# Substitutions in a minibinder against a Cupin-2 domain-containing protein

The target is a Cupin-2 domain-containing protein from leotiomyceta.

Target sequence: MHLDKSAGIATVTFTPCARTHWHTHVEGQMIHVLSGSGWICDKGGKAKRIRAGDTIWASPGTTHWHGADDESVMTHLVMVTGETNWHEPVTEEEYKIREE

Starting binder sequence: SASLNFIKFKDPKARNIFTELILKILEKFLELLEDGSEDVDRDEVIEEARKIFEEYGDEDDDVREMAKNFLKMLEKLLR

Co-folded model of the target and the binder:
């Protein structure tokens, strides 16, 4: 699992089942999926599938996680400025809470 | 308020054009990390992004908000 800790532009590759911790970007986070399939989930919600070509804007203050599917590698670009607040790891139970 | 916004372009070509822009941004960013040269055309990439959002970025409120923040971040990160 690759955690994006710094401000910047980066690509992140997640192996199957890998995901970030819950985290919050104070200035927001742009995510663009380059290949594969995975999930993104806001706090209190269910994970929504993301796949190559998808763009997600996490507005300032959104607490969420993202990562690869059970059966796919996923690579996404991330653009971030400002501070990142890292919270707890995403448990197996939380990882499996998904929209149908 | 804070939320995850799944960006959908109404024009089917816009998604592909945006993906191409993303790849160009990544290429330029990697060149800056390797070379550090002032000859890298940072302003060209930013201007290309601006033009794409002028054409496609007014489709709805979520796309407009994303376009504004994308350009702001790009300016901070490439200049």
């Amino acid at each position: 699992m690759h955690l994006d800790k710094s401000a910047g532009i980066a690509t992140v590759t997640f192996t199957p089942c890998a995901r970030t911790h819950w985290h919050t970007h104070v200035e927001g986070q742009m995510i663009h999926v380059l290949s594969g399939s995975g999930w993104i989930c806001d706090k209190g919600g269910k994970a929504k599938r993301i796949r190559a070509g998808d763009t997600i804007w996490a507005s300032p203050g959104t607490t969420h996680w993202h990562g690869a599917d059970d059966e796919s590698v996923m690579t996404h670009l991330v653009m971030v400025t400002g501070e990142t607040n890292w919270h707890e790891p995403v448990t197996e139970e939380e990882y499996k809470i998904r929209e149908e | 308020s804070a939320s995850l916004n799944f960006i959908k372009f109404k024009d089917p070509k816009a998604r592909n054009i945006f993906t191409e822009l993303i790849l160009k941004i990544l290429e330029k960013f990697l060149e800056l990390l390797e070379d550090g040269s002032e000859d890298v055309d940072r302003d060209e990439v930013i201007e290309e992004a601006r033009k794409i959002f002028e054409e496609y970025g007014d489709e709805d409120d979520d796309v407009r908000e994303m376009a504004k923040n994308f350009l702001k971040m790009l300016e901070k990160l490439l200049r």

All structures and binding outcomes described here are computed predictions rather than measurements.

## 1. Binder positions 19 and 73

In the prediction, p.Thr19Ile with p.Met73Leu appears to impair binding severely relative to the starting design, which serves as the baseline. Binder Thr19, in helix 1, hydrogen-bonds to target His32, while binder Met73, in helix 3, lies against target Gly28, Trp57, Met79 and Thr81. Isoleucine has no hydroxyl and leucine has less reach than methionine, so either could be costly. The variant cannot be placed reliably on the target and is dropped.

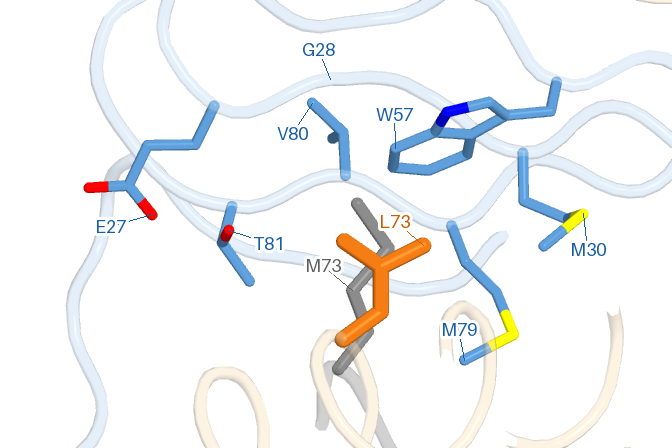
Close-up of p.Met73Leu, with the old side chain in gray, the new one in orange, and target residues including Trp57, Met79 and Thr81 in blue. Only one of the repeated predictions is pictured each time, with dashes for its possible hydrogen bonds; a bond that most other predictions lack is treated as absent in the text.

## 2. Binder positions 7, 19 and 65

Once p.Ile7Leu, p.Thr19Val and p.Glu65Asn are made, the binder is expected to grip far more loosely than the baseline, which is retained. Binder loop residue Ile7 pairs its backbone with target Thr55 and touches target Trp57, whereas binder Glu65, in helix 3, only grazes that tryptophan. The variant's contacts are uncertain, but a second setback without the binder's Thr19 hydroxyl suggests that this group matters.

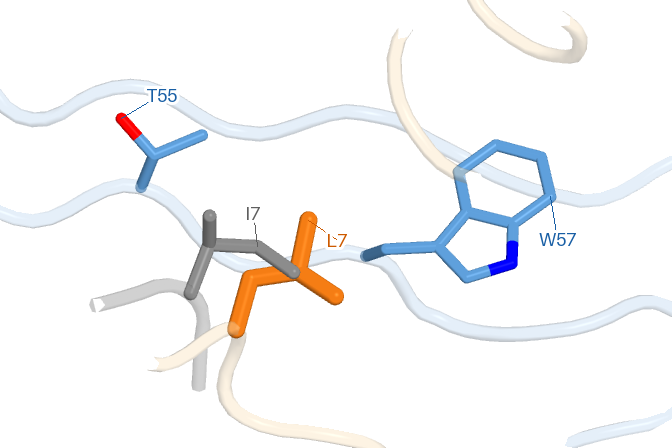
The p.Ile7Leu substitution beside target Thr55 and Trp57.

## 3. Binder positions 3, 4 and 15

Compared with the baseline, p.Ser3Asp, p.Leu4Ile and p.Arg15Lys produce looser predicted binding and are not kept. Binder Asp3 preserves the opening loop's backbone hydrogen bonds but brings a negative charge close to target Asp42. In the binder's strand, Ile4 loses leucine's contacts with target Cys41 and Ile56. Repulsion and thinner packing may outweigh the new salt bridge from binder Lys15, in helix 1, to target Asp54.

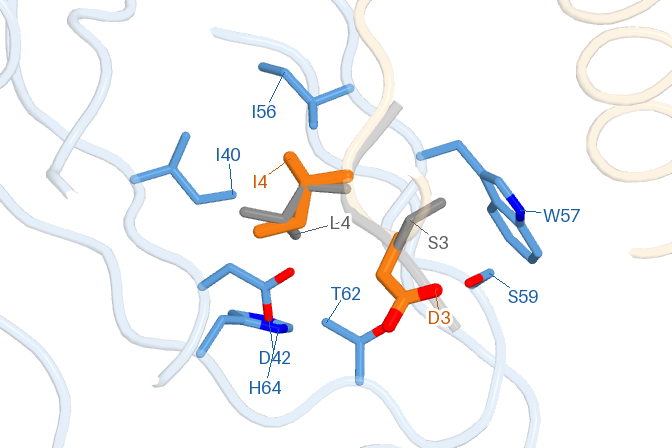
The p.Leu4Ile and p.Ser3Asp substitutions near target Ile40, Asp42, Ile56 and Ser59.

## 4. Binder positions 3 and 6

Combining p.Ser3Ala with p.Phe6Tyr appears to impair modelled binding, so the baseline stands. Binder Ala3 keeps the backbone bonds to target Ser59 and Thr62. Binder Phe6, in the strand, nestles among target Ile40, Lys48, Ile50 and Ile56, and tyrosine loses the Ile50 contact. A hydroxyl may suit this largely nonpolar patch poorly, although its effect is not isolated.

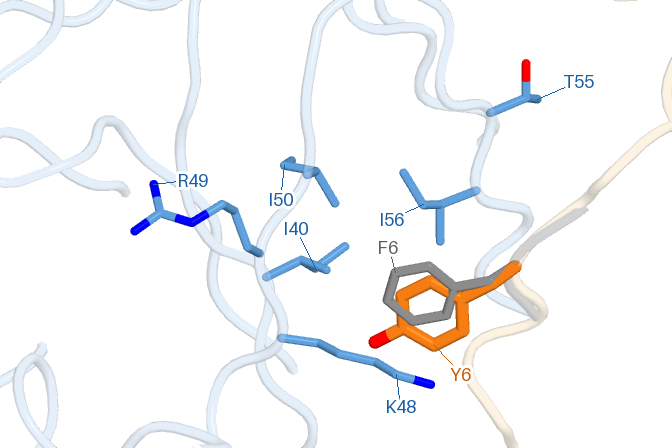
The p.Phe6Tyr substitution among target Ile40, Lys48, Ile50 and Ile56.

## 5. Binder positions 6 and 23

With p.Phe6Leu and p.Leu23Arg in place, the binder is predicted to hold the target more loosely than the baseline does. Binder Leu6 touches target Asp54 and Ile56 but misses Ile40, Lys48 and Ile50, suggesting that the patch needs the breadth of a ring. Binder Arg23, in helix 1, gives up a marginal contact with target Leu34, and the bond from binder Thr19 to target His32 also disappears. Neither substitution is kept.

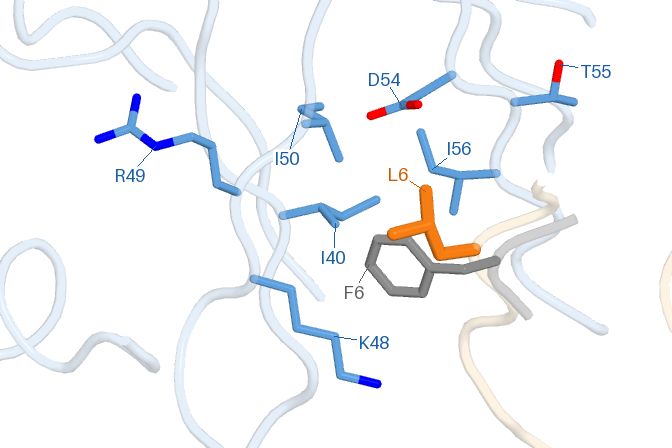
The p.Phe6Leu substitution with target Ile40, Ile50, Asp54 and Ile56.

## 6. Binder positions 18, 19 and 70

Against the baseline, p.Phe18Met, p.Thr19Val and p.Phe70Ile produce much looser computed binding and are discarded. Helix 1 loses much of its hold on target His32: binder Met18 lacks the ring that lay against it and target Thr55, and binder Val19 cannot supply threonine's hydrogen bond. In helix 3, binder Ile70 still meets target Met30 but trades target Met79 for Trp57. Losses on both helices probably contribute.

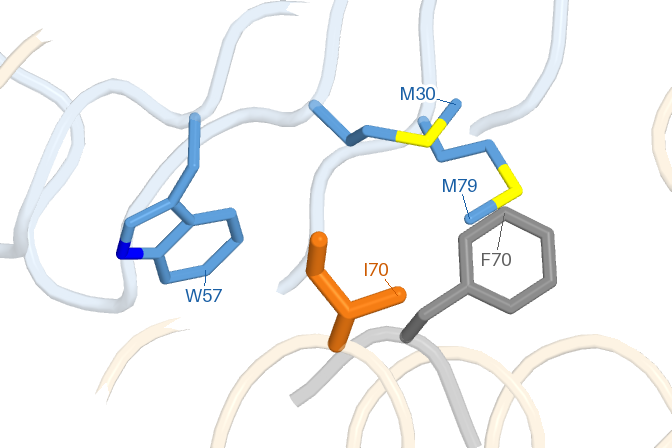
The p.Phe70Ile substitution facing target Met30, Trp57 and Met79.

## 7. Binder positions 29 and 73

The pair p.Phe29Tyr and p.Met73His appears to have little effect on predicted binding, and the baseline is unchanged. Binder Tyr29, in helix 1, keeps target Ile9 and adds Gly8. Binder His73 leaves target Gly28 but still covers Trp57, Met79 and Thr81, and it hydrogen-bonds to target Thr81 and the Glu27 backbone. This site seems to accept a polar side chain that finds partners while preserving the packing.

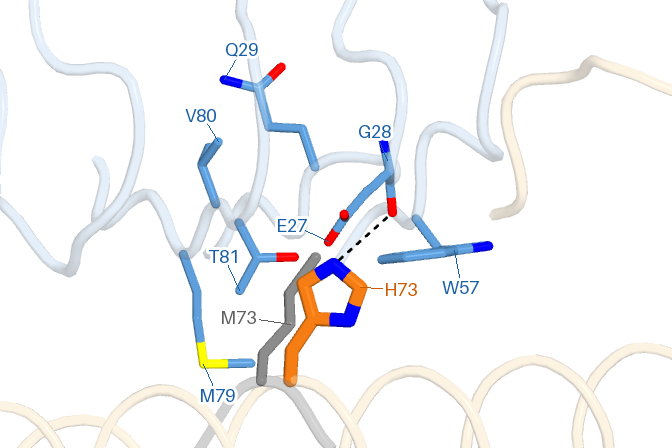
The p.Met73His substitution among target Glu27, Trp57, Met79 and Thr81.

## 8. Binder positions 7, 25 and 29

Once p.Ile7Asn, p.Ile25Thr and p.Phe29Trp are made, the expected grip is looser than that of the baseline, which stays. Binder Asn7 loses the backbone bond to target Thr55 and the packing against target Trp57, plausibly loosening the end of the strand. Binder Thr25, in helix 1, loses a faint contact with target Ile9. Binder Trp29 extends to target Ala7, apparently without compensating.

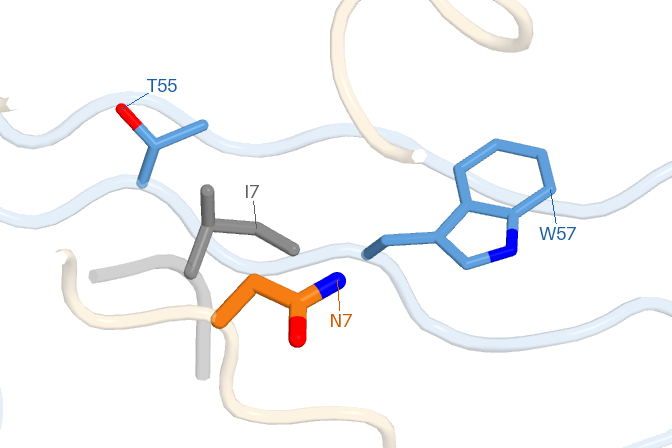
The p.Ile7Asn substitution next to target Thr55 and Trp57.

## 9. Binder positions 3 and 26

Relative to the baseline, p.Ser3His and p.Leu26Tyr produce tighter predicted binding. In helix 1, binder Leu26 touches only target Thr11, whereas tyrosine spreads across target Ile9, Ala10, Thr11 and Leu77. Binder His3 makes the same backbone bonds as serine. The broader aromatic footprint is therefore the likelier cause, though the substitutions are not tested separately. Both are carried into the new baseline.

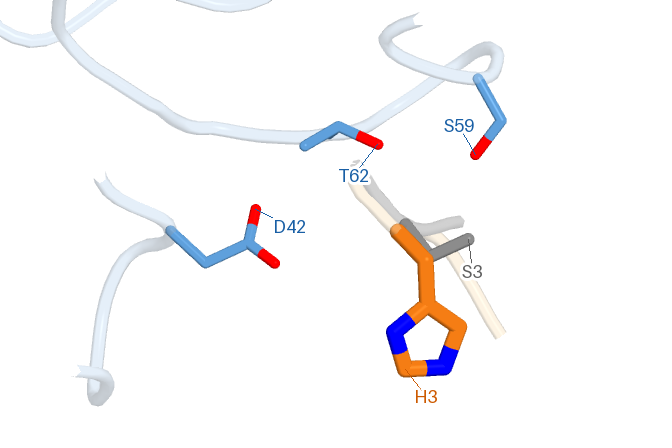
The p.Ser3His substitution near target Asp42, Ser59 and Thr62.

## 10. Binder positions 4, 22 and 70

Together, p.Leu4Phe, p.Ile22Ala and p.Phe70Thr appear to impair modelled binding greatly and are set aside. In the baseline, binder Leu4 is closely surrounded, binder Ile22 in helix 1 rests on target His32 and Leu77, and binder Phe70 covers target Met30 and Met79. Crowding at the first site and lost nonpolar bulk at the others are plausible causes, but no dependable structure of the complex emerges to support them.

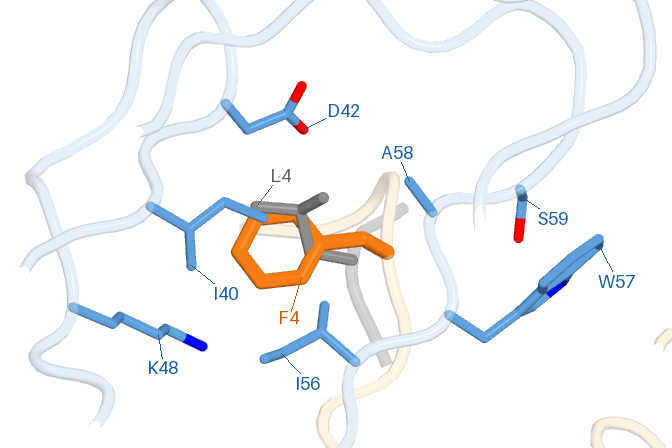
The p.Leu4Phe substitution with target Ile40, Asp42, Ile56 and Ala58.

## 11. Binder positions 18, 23 and 74

After p.Phe18Tyr, p.Leu23Pro and p.Leu74Phe, the binder is predicted to grip far more loosely, and the baseline remains. The original side chains make modest contacts with target Thr55, Leu34 and Met79, respectively, and the variant's placement is unresolved. Proline lacks the backbone NH that a helix needs, so it may distort helix 1. The larger groups at binder positions 18 and 74 could also interfere.

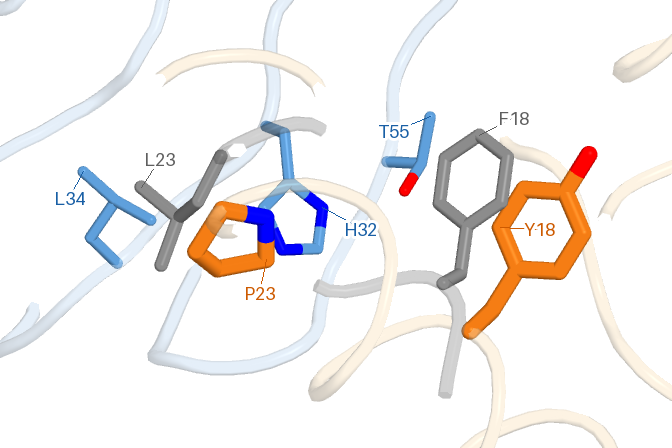
The p.Phe18Tyr and p.Leu23Pro substitutions near target His32, Leu34 and Thr55.

## 12. Binder positions 4, 5 and 15

Compared with the baseline, p.Leu4Val, p.Asn5Asp and p.Arg15Lys produce roughly equivalent computed binding and are not adopted. Binder Val4 touches fewer residues than leucine but gains a backbone hydrogen bond to target Asp42. Binder Asp5 maintains the strand pairing with target Trp57. Binder Lys15 retains the baseline's salt bridge to target Asp54 while losing contact with target Ala52 and Gly53. The gains and losses may simply balance.

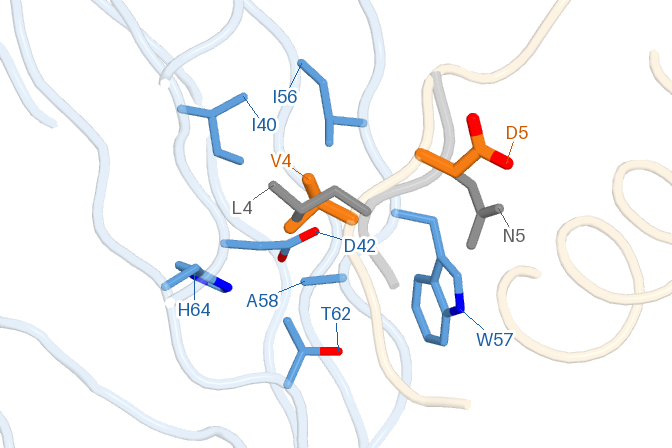
The p.Leu4Val and p.Asn5Asp substitutions alongside target Ile40, Asp42, Trp57 and His64.

## 13. Binder positions 4, 6 and 18

Introducing p.Leu4Val, p.Phe6Glu and p.Phe18Tyr appears to weaken predicted binding sharply, leaving the baseline in place. No trustworthy contacts can be assigned. Valine is tolerated in variant 12, so suspicion falls on binder Glu6, which offers a charge to the three target isoleucines that phenylalanine covers. Binder Tyr18, shared with variant 11, may also contribute.

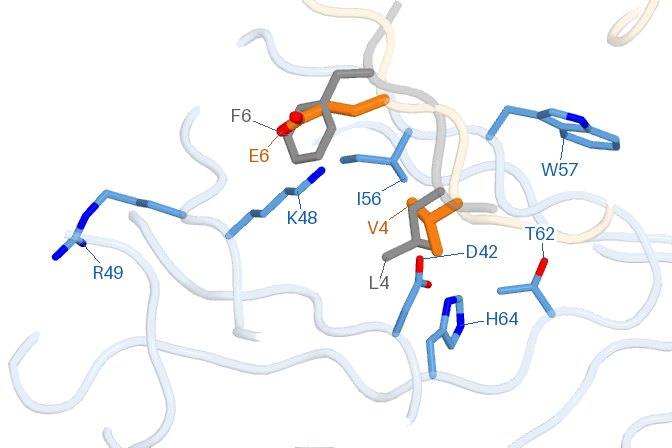
The p.Leu4Val and p.Phe6Glu substitutions near target Asp42, Lys48 and Ile56.

## 14. Binder positions 7, 25 and 73

Once p.Ile7Val, p.Ile25Leu and p.Met73Leu are made, the modelled grip is far looser than the baseline's, and none is kept. Binder Val7 holds target Thr55 as before, and binder Leu25 loses only a glancing contact with target Ile9. Binder Leu73 touches target Met79 and Thr81 but no longer Trp57 or Val80. Its presence in variant 1 as well makes it the leading suspect, although these modest shifts do not fully explain so large a loss.

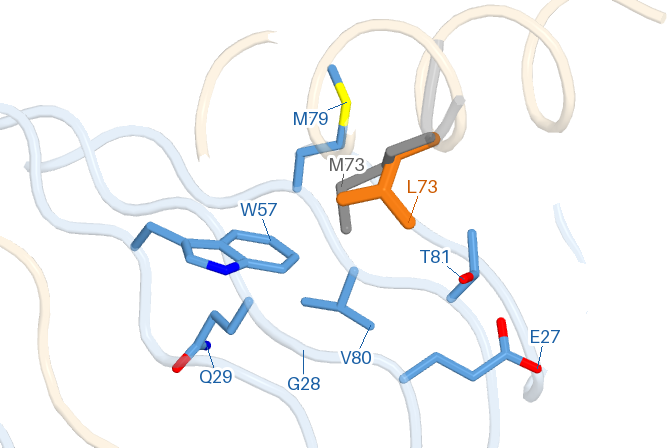
The p.Met73Leu substitution with target Trp57, Met79, Val80 and Thr81.

## 15. Binder positions 22, 26 and 69

Set against the baseline, p.Ile22Ser, p.Tyr26Asn and p.Asn69Glu produce looser predicted binding and are dropped. Binder Ser22 keeps target His32 but loses target Leu77. Binder Asn26 hydrogen-bonds to target Thr11 but uncovers Ile9 and Ala10. Binder Glu69, in helix 3, touches target Trp57 as asparagine does. The new hydrogen bond seems insufficient to repay the lost nonpolar packing.

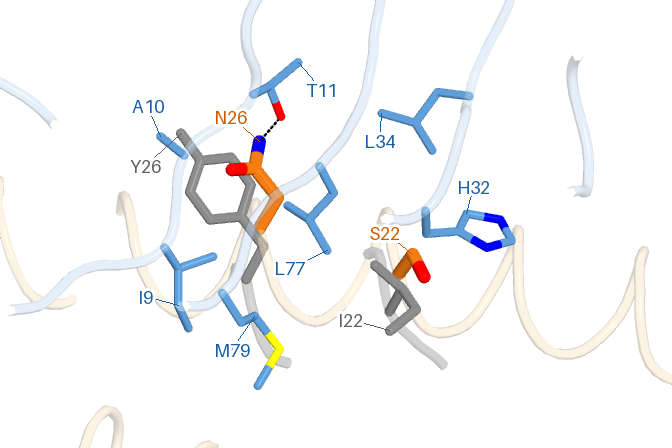
The p.Tyr26Asn and p.Ile22Ser substitutions over target Ile9, Thr11, His32 and Leu77.

## 16. Binder positions 7, 29 and 73

The combination of p.Ile7Leu, p.Phe29Met and p.Met73Ala appears to impair computed binding severely, so the baseline holds. Binder Leu7 preserves the contacts with target Thr55, and binder Met29 exchanges target Gly8 for Met79. Binder Ala73 retains only target Trp57. The whole binder shifts, and its Ala2 leaves target Gly61 and Thr62, perhaps because the shortened side chain at position 73 no longer supports helix 3.

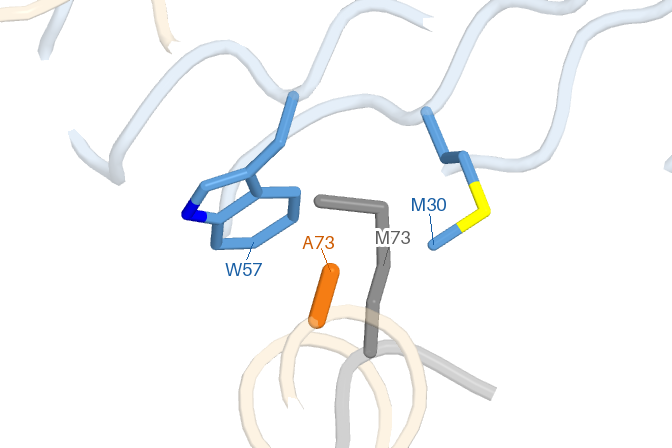
The p.Met73Ala substitution near target Met30 and Trp57, with the old binder superimposed on the new pose.

## 17. Binder positions 4, 5 and 29

With p.Leu4Val, p.Asn5Arg and p.Phe29Tyr, the binder is expected to grip more tightly than the baseline does, and all three are kept. Binder Val4 again trades some packing for a backbone bond to target Asp42. Binder Arg5 and Tyr29 preserve the existing contacts, while binder Ile7 regains target Trp57. Val4 and Tyr29 each occur in a neutral variant, which points to arginine or to the combination, but the contacts do not settle the cause.

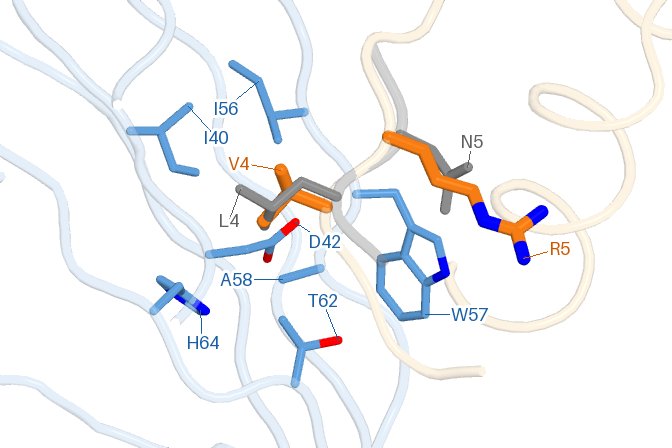
The p.Leu4Val and p.Asn5Arg substitutions beside target Ile40, Asp42, Trp57 and His64.

## The resulting design and the target's preferences

Variant 17 is the best design overall, with predicted binding far better than at the start. It carries p.Ser3His, p.Leu4Val, p.Asn5Arg, p.Leu26Tyr and p.Phe29Tyr.

Final binder sequence: SAHVRFIKFKDPKARNIFTELILKIYEKYLELLEDGSEDVDRDEVIEEARKIFEEYGDEDDDVREMAKNFLKMLEKLLR

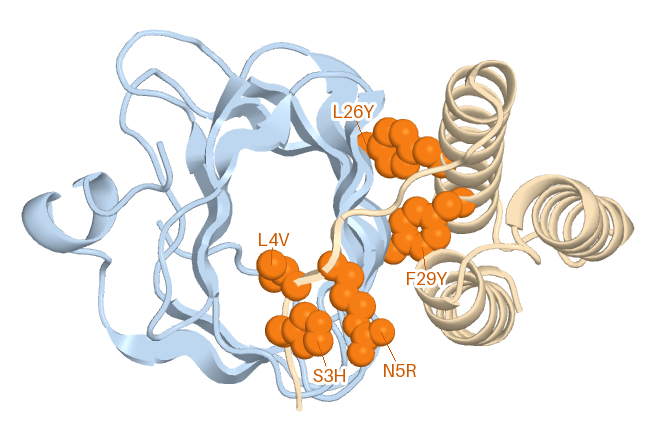
The whole final complex, with the target in pale blue, the binder in pale orange, and side chains that differ from the start as orange spheres.

The predictions favor a binder that pairs a short strand with the target and lays two helices across the neighboring surface. Binder positions 3, 5 and 7 bond through their backbones to target Ser59, Trp57 and Thr55, and the best design fills them with histidine, arginine and isoleucine. Between them, position 4 suits valine or leucine, and position 6 favors phenylalanine against the target's cluster of isoleucines.

In helix 1, the favored arrangement has a positive charge at position 15 for target Asp54, phenylalanine at 18, a threonine hydroxyl at 19 for target His32, and nonpolar bulk at 22. Aromatic rings at 26 and 29, both tyrosines in the best design, cover target Gly8 to Thr11. In helix 3, binder Phe70, Met73, Leu74 and Leu77 gather around target Met79, and binder Lys76 pairs with target Glu27. Position 73 seems to need enough reach to span target Trp57 and Met79, which methionine and histidine both provide.

The predictions disfavor acidic residues at binder positions 3 and 6, small or polar replacements at 22, 26 and 70, asparagine at 7, loss of the hydroxyl at 19, leucine or alanine at 73, and proline within helix 1. Because every variant combines substitutions, each of these preferences remains an inference.